# Reading mutations at a nanobody interface

Target, a Zn-ribbon domain-containing OB-fold protein from Chloroflexota (possibly one domain of it): MADEYPYLLPQPDALTQGYWDALKEHRLVLQRCRSCQTFQHPPDRTCRFCPDEDMTWEEVSGKGTLYTYVIVTQGILGPWRGHDPYNVIQVLPNEVDPASVSVHNNATYNVVYGNAVEVDNDDLEVGMAMEAVFDDVTDDVTILRWKPVS

Starting nanobody: QVQLQESGGGLVQAGGSLRLSCTVSGRTAGYNLDGWFRQAAGKGREFVAAMLVGFGRTYHTDSVKGRFTISKDSAKNTMYLQMNSLKPEDTAVYYCAHLNGAIIDLYDLDKYNWGQGTQVTVSS

The two are predicted to dock like this:
């Protein structure tokens, strides 16, 4: 469950299915409003930036910058719990206007969540260049992760 | 400086519900965890639930999963703990807690800023 699995789990529905389908093809897509041309994530039925409802899926490069991160650890004071520290990150895709990033109800919009791989947690720095890694965790589920660009 | 104010505690019969509130002021941007801990008489302070601010992610201790829900109203700068199906063993002083920093350890109690606590008593 969420406490046992440290990464964001996919919860596909009709609204988000295009995103998850593209991940299975190792493609990153974001919604884009046809009227105002603003990218948005997570998907919604309508545009957050204009009154239009004409949203489409557009493939993006899979490159971005580390927007923020946290390192989550768990102590071992109670019953035994042997866990390594893990990161949770947010990446600003290169195609997304930084001015479109907003925080609402404890969530940050227009950043893409994931985990940093191929990098030590101590080496993470806000602003570092990142690229998508498509992790096929089952036959049916691909999870998005990110690694530094060398 | 982070300041925390709890409210909503009280006496309730087993099977009942309570909603605790915590107003958090003075928080810095980014790396924040807001949460709830509790302390029963003669026991240590234990983790109940937490929210990773800005990431939309929550954690609950096993004994409260499915019964307690942590949430937040950012417009009111208020965190909530909805407690349903209360049991006598939930009786404790409940503390609102805040941790600032990119490294988050749910069990390192010395790193938290604490509220004053609010008593929850569940009678059988």
């Amino acid at each position: 469950m969420a406490d046992e699995y440290p990464y964001l789990l996919p919860q596909p529905d009709a609204l988000t299915q295009g995103y998850w389908d593209a991940l299975k093809e190792h493609r990153l897509v974001l919604q884009r409003c046809r009227s105002c041309q603003t990218f948005q994530h997570p998907p919604d039925r309508t545009c957050r930036f204009c009154p239009d409802e004409d949203m489409t899926w557009e493939e993006v490069s899979g490159k971005g910058t580390l927007y923020t991160y946290v390192i989550v650890t768990q102590g071992i004071l109670g019953p035994w719990r042997g866990h390594d520290p893990y990161n949770v990150i947010q990446v600003l895709p290169n195609e997304v206007d930084p001015a479109s990033v907003s925080v609402h109800n404890n969530a940050t919009y227009n950043v893409v969540y994931g985990n940093a791989v191929e990098v030590d947690n101590d080496d993470l720095e806000v602003g570092m260049a990142m690229e998508a890694v498509f992790d096929d965790v089952t036959d049916d589920v691909t999870i998005l992760r990110w690694k530094p660009v060398s | 400086q982070v300041q925390l104010q709890e409210s909503g505690g009280g006496l309730v019969q087993a099977g009942g519900s309570l909603r605790l509130s915590c107003t958090v002021s003075g928080r810095t941007a980014g790396y924040n965890l807001d949460g709830w801990f509790r302390q029963a008489a003669g026991k240590g302070r234990e983790f109940v639930a937490a929210m990773l601010v800005g990431f939309g992610r929550t954690y609950h201790t096993d004994s409260v999963k499915g019964r307690f829900t942590i949430s937040k109203d950012s417009a009111k700068n208020t965190m909530y703990l909805q407690m349903n199906s209360l049991k006598p063993e939930d009786t404790a002083v409940y503390y609102c807690a805040h941790l600032n920093g990119a490294i988050i350890d749910l069990y390192d109690l010395d790193k938290y800023n604490w509220g004053q606590g609010t008593q929850v008593t569940v009678s059988s």

The site spans target strands carrying T68–V72, Y86, V88–Q90, A107, T108 and Y113, and loops carrying T73, Q74, I76–G78, R81 and N106. The nanobody, or binder, meets it with all three CDR loops. Numbering is sequential along each chain, with no antibody scheme.

Every structure and every effect on binding here comes from computation, with nothing measured. Each mutant is built on and compared with the parent, the best design so far. Mutations are always in the binder.

## 1. What does Y31F do in CDR1?

Computed binding goes down. The parent's Y31 rests against target Y69, but the mutant cannot be placed reliably, so contacts do not explain why losing a hydroxyl matters.

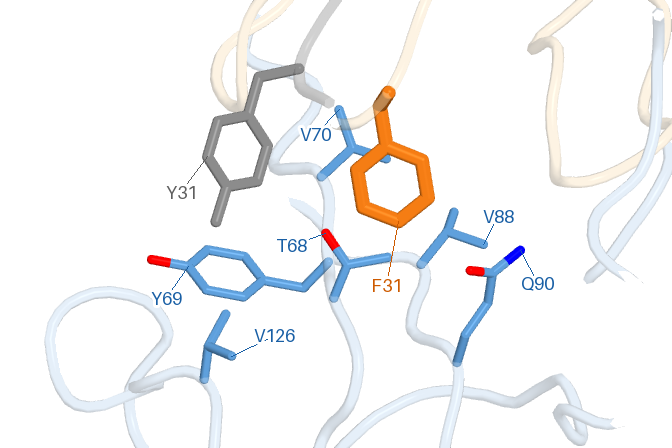
Y31F near target T68, Y69 and V70, with the old side chain gray, the new one orange and target residues blue. Each close-up shows one of several predicted models, with close polar atoms joined by dashes; the text goes by what most predictions agree on, which may be fewer bonds.

## 2. How does L106F in CDR3 fare?

It is predicted to be beneficial. The leucine has no consistent partner, whereas phenylalanine lies against target I76. The larger ring probably reaches nonpolar surface that leucine leaves uncovered. This mutant becomes the parent.

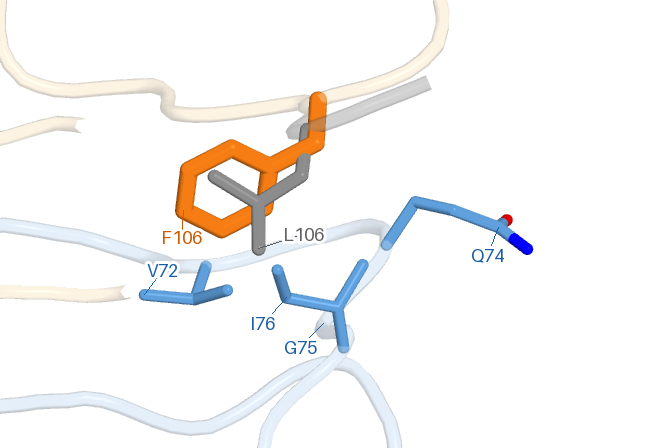
L106F beside target Q74, G75 and I76.

## 3. What follows from I104Y in CDR3?

Computed binding falls sharply. Binder I104 touches target V72 and forms backbone hydrogen bonds with target I71 and T73. The mutant has no dependable pose; perhaps tyrosine fits poorly where the backbones lie so close.

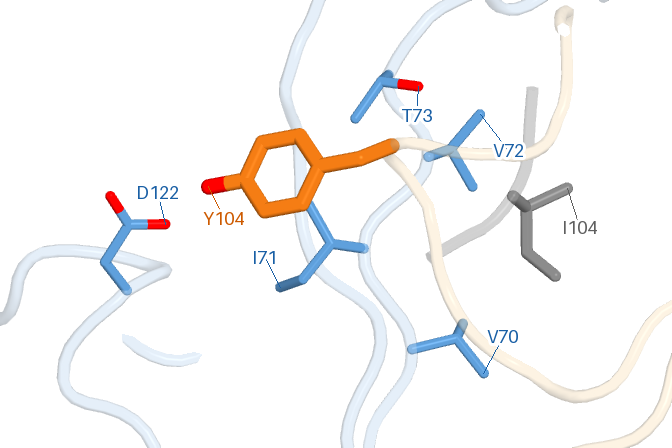
I104Y laid onto the parent's pose, near target I71, V72 and T73.

## 4. What is the effect of F55I in CDR2?

It is predicted to be strongly deleterious. Binder F55 nestles among target T68–V70, V88–Q90 and Y113, and its backbone bonds to target N106. No reliable pose emerges with isoleucine, suggesting that a smaller, branched hydrophobe cannot replace the broad ring.

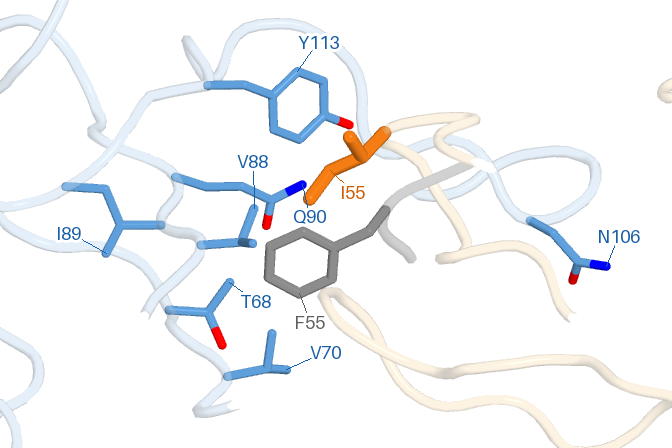
F55I among target T68, V70, V88, Q90 and Y113.

## 5. What happens with Y31V in CDR1 and Y59F in CDR2?

Computed binding goes up, and both mutations are carried forward. In this parent, binder Y31 contacts target T68 and V70; valine keeps only V70. Binder Y59 grazes target I76 and Y86, and phenylalanine grazes only Y86. Binder F55 also loses target I89. These thinner contacts do not explain the gain, and neither mutation can be credited alone.

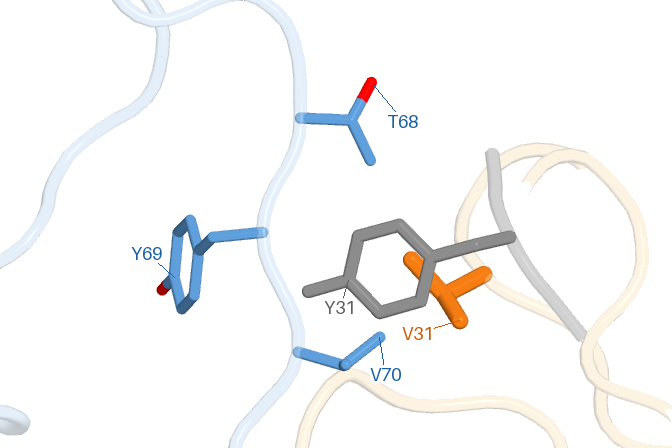
Y31V next to target T68, Y69 and V70.

## 6. What comes of Y107D in CDR3?

The mutation is predicted to be neutral, so the parent stays. Tyrosine leans on target Q74, while aspartate only brushes it. That ring contact apparently contributes little.

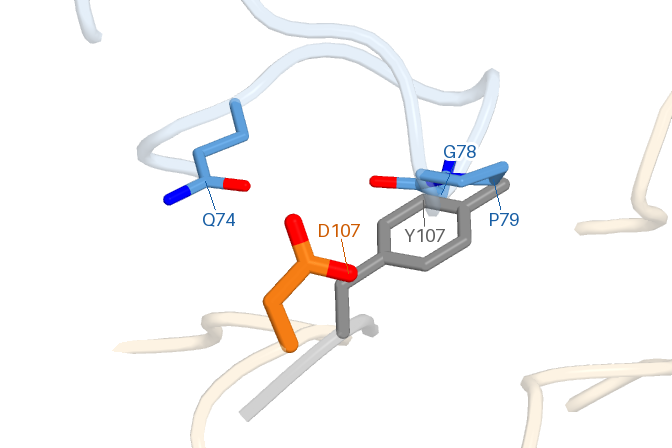
Y107D with target Q74, G78 and P79.

## 7. How do D105E and Y107T act together in CDR3?

Computed binding goes down. Glutamate keeps aspartate's contact with target T73, while threonine gives up target Q74 and just reaches target I76. Mutant 6 tolerates losing the ring, so the cost may lie in the longer acid or in threonine itself.

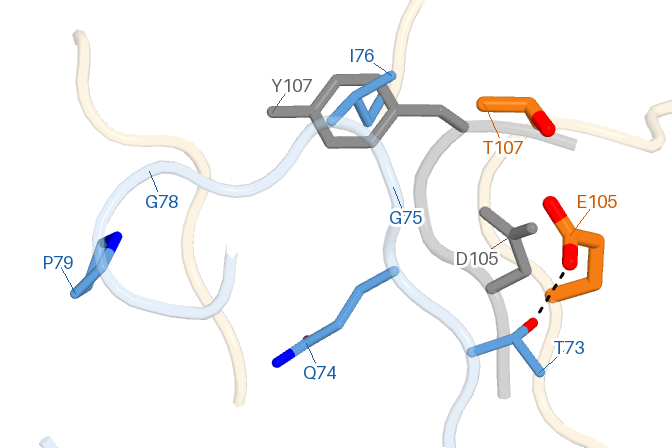
D105E and Y107T along target T73, Q74 and I76.

## 8. What if F55I in CDR2 joins I103Q and I104S in CDR3?

The trio is predicted to be highly deleterious, and its pose is uncertain. It removes the binder's F55 ring, I104's side-chain contact with target V72, and I103's light touch on target I71 and T73. F55I is very costly alone, so little can be learned about the other two.

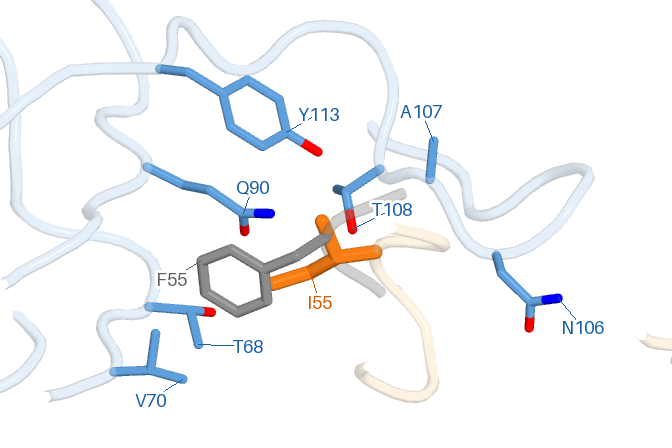
F55I laid onto the parent's pose, near target T68, V70, Q90 and Y113.

## 9. What does M51L do in CDR2?

Computed binding is essentially unchanged, and the parent stays. Both side chains sit against target N106, which seems to accept either mid-sized hydrophobe.

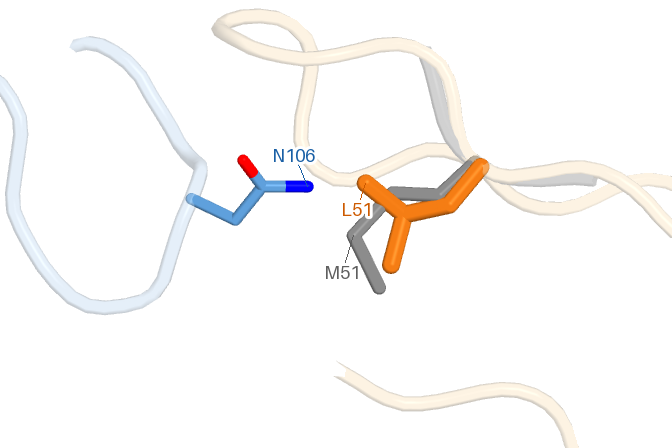
M51L beside target N106.

## 10. How do M51L and R57L in CDR2 combine with A102V in CDR3?

They are predicted to be beneficial, giving a new parent. Each position keeps its target partners: 51 on N106, 57 on V88, and 102 on Y69 with a backbone bond to I71. Binder I103 now settles on target I71, and binder F55 regains target I89 and replaces binder G54 in bonding to target Y113.

Since M51L alone is neutral, the gain plausibly involves the other two. Leucine may suit nonpolar V88 better than arginine does, and valine offers Y69 more surface than alanine.

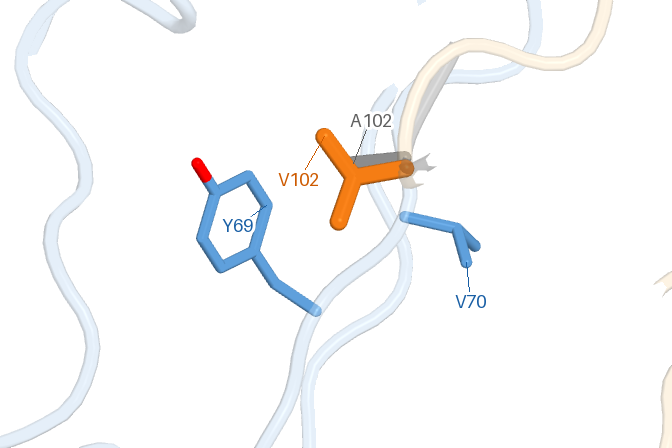
A102V next to target Y69 and V70.

## 11. What is the result of L51R and L52E in CDR2?

Computed binding drops steeply. Arginine scarcely reaches target N106, and glutamate loses leucine's hold on target V70. The binder shifts: its I104 picks up target V70, but its G56 loses a backbone bond to target N106. Charges probably suit this close-packed region poorly, though either mutation could be responsible.

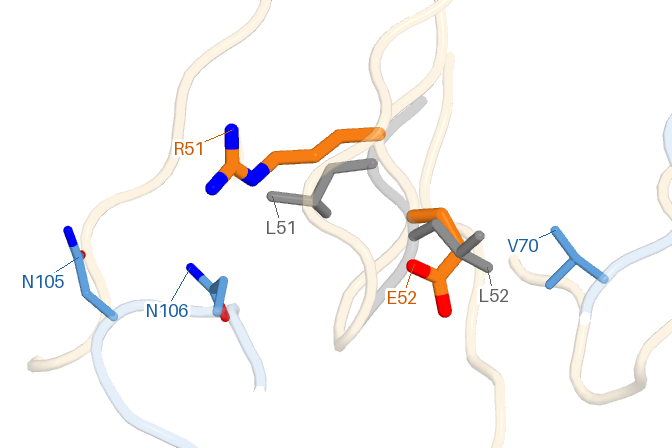
L51R and L52E near target V70, N105 and N106.

## 12. What do I103W, D105Y and F106D do to CDR3?

Together they are predicted to be strongly deleterious. Tryptophan extends from target I71 to T73 and D122. Tyrosine keeps target T73 but lacks aspartate's hydrogen bond to target Q74. The new D106 touches target Q74 and I76, losing target L77 and a backbone bond to Q74. Binder L57 also leaves target V88. A charge against nonpolar I76 is one plausible cost among several.

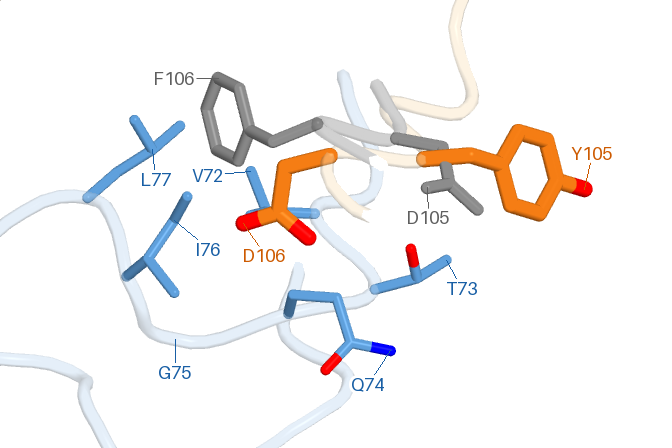
D105Y and F106D along target T73, Q74, I76 and L77.

## 13. How do V53Y in CDR2 and F106I in CDR3 fare?

Computed binding goes down. Valine hardly meets target N106, while tyrosine lies against it and target V103. Isoleucine keeps target I76 but loses L77 and the backbone bond to Q74. Binder F59 gains target I76, and binder L57 loses target V88. The result fits a preference for a ring at binder position 106, without isolating it.

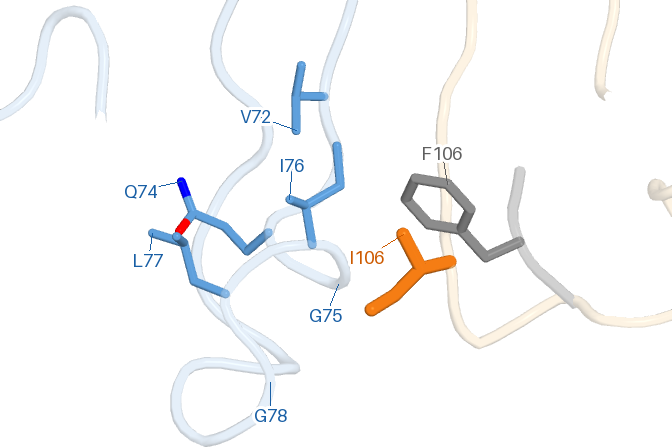
F106I with target Q74, I76 and L77.

## 14. What about L57I in CDR2 with D105N and Y107N in CDR3?

The set is predicted to be neutral and is not kept. Isoleucine loosens contact with target V88. Binder N105 hydrogen-bonds to target T73 instead of Q74, and binder N107 adds hydrogen bonds to Q74. Binder F106 loses its own bond to Q74, while binder I104 gains target V70. Gains and losses may cancel.

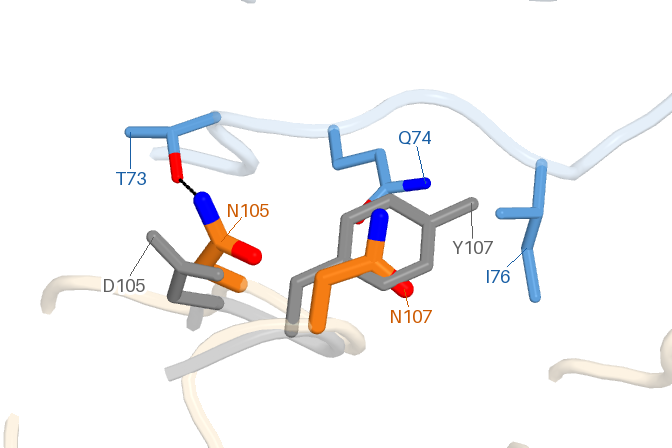
D105N and Y107N beside target T73, Q74 and I76.

## 15. What does the reversion V31Y do in CDR1?

Computed binding goes down. Valine contacts target V70, whereas tyrosine contacts target T68; binder S74 also gains a hydrogen bond to target N106. This isolates position 31 and suggests that a compact hydrophobe on V70 serves better than a ring, consistent with mutants 1 and 5.

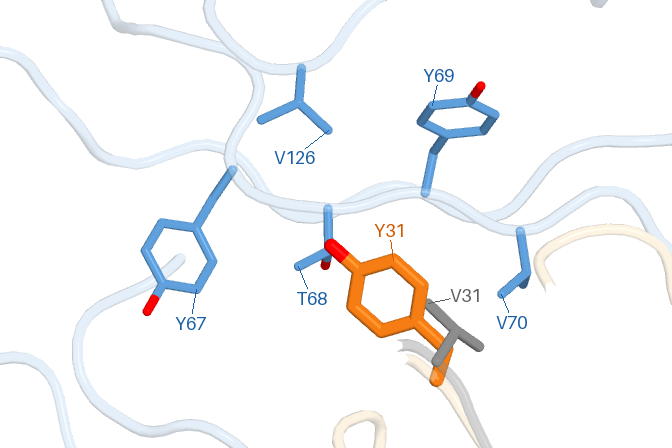
V31Y near target T68, Y69 and V70.

## 16. What follows from V53S and F59Y in CDR2 with D105L in CDR3?

They are predicted to be deleterious. Serine, like valine, only skims target N106. Binder F59 covers target V72 and L77 in this parent, but tyrosine merely grazes target D3, V72 and Y86.

The pose moves. Leucine trades aspartate's T73 and Q74 contacts for packing on target V70 and V72 and backbone bonds to target I71 and T73. That resembles binder I104's role, so CDR3 may have slipped by a residue. New contacts, including binder F37 on target I76, apparently do not offset binder V31, L57 and V102 losing their packing.

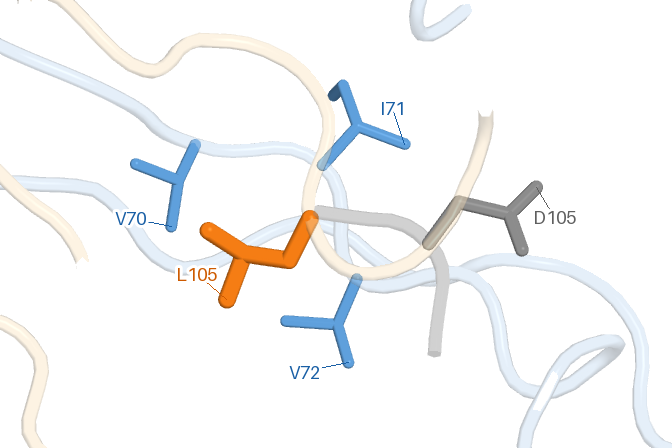
D105L near target V70, I71 and V72, with the old binder laid onto the new pose.

## 17. What happens with L57P and F59T in CDR2?

Computed binding falls a long way, and no trustworthy pose is found. The parent's L57 covers target V88, and its F59 covers target V72 and L77. Proline may distort the backbone, and threonine may be too short to replace the ring.

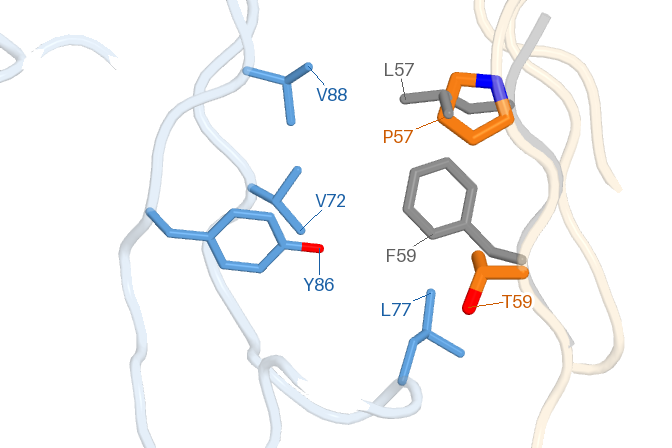
L57P and F59T laid onto the parent's pose, near target V72, L77 and V88.

## 18. How do L51T in CDR2 and Y107W in CDR3 turn out?

The pair is predicted to be deleterious. Threonine swaps packing on target N106 for a hydrogen bond. Tryptophan stays on target Q74 and bonds to the backbone of target G75. Binder F106 rearranges its bond to Q74 and gains G75, and binder I104 gains target V70. These added contacts leave the decline unexplained, though lost packing at position 51 may contribute.

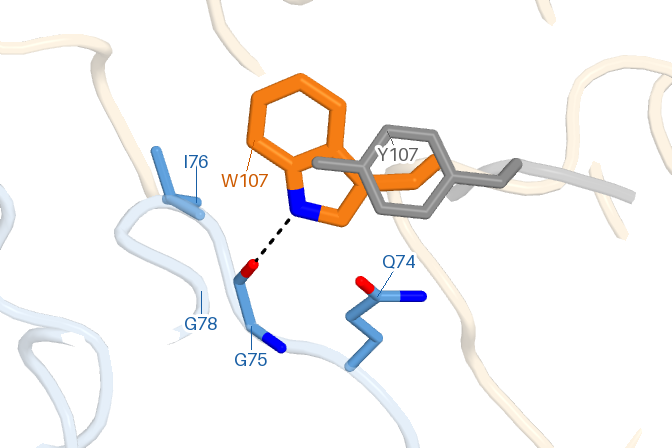
Y107W with target Q74, G75 and I76.

## What does this target want from a binder?

The best design is mutant 10, carrying Y31V, M51L, R57L, Y59F, A102V and L106F. Its modelled interface is confident, and its computed binding is far above that of the start.

Final nanobody: QVQLQESGGGLVQAGGSLRLSCTVSGRTAGVNLDGWFRQAAGKGREFVAALLVGFGLTFHTDSVKGRFTISKDSAKNTMYLQMNSLKPEDTAVYYCAHLNGVIIDFYDLDKYNWGQGTQVTVSS

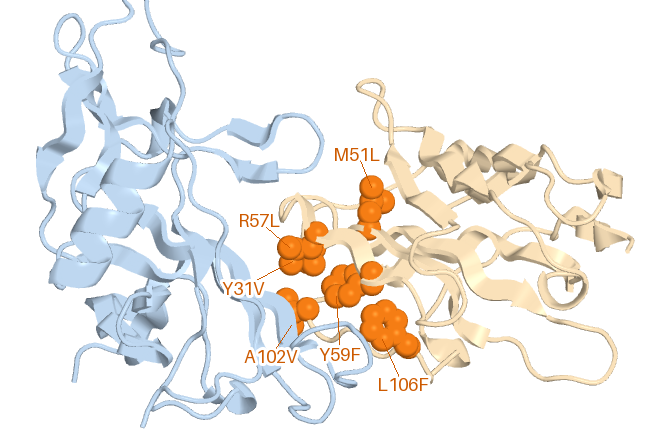
The final complex, with the target pale blue, the binder pale orange and side chains that differ from the start as orange spheres.

The predictions favor two anchors. In CDR2, the binder's F55 ring sits among target T68–V70, V88–Q90 and Y113, while its G54–G56 backbone bonds to target Q90, N106, T108 and Y113. In CDR3, binder V102 and I104 pair their backbones with target I71 and T73, with isoleucine much preferred to tyrosine at 104.

Around these, the predictions favor nonpolar side chains: valine at binder position 31 for target V70, leucine or methionine at 51 for target N106, and phenylalanine at 106 for target I76 and L77. Evidence from combined mutations also supports binder L52 on target V70, L57 on target V88 and F59 on target V72 and L77. From the framework, binder F47 meets target I76 and binder D62 forms a salt bridge with target R81, though neither is tested.

Near target T73 and Q74, small polar residues appear acceptable: aspartate or asparagine at binder position 105, and either in place of Y107.

The predictions argue against replacing the F55 ring or putting rings at binder positions 31 and 104. Less directly, they disfavor charges at 51, 52 and 106, larger or nonpolar residues at 105, and proline at 57 paired with threonine at 59.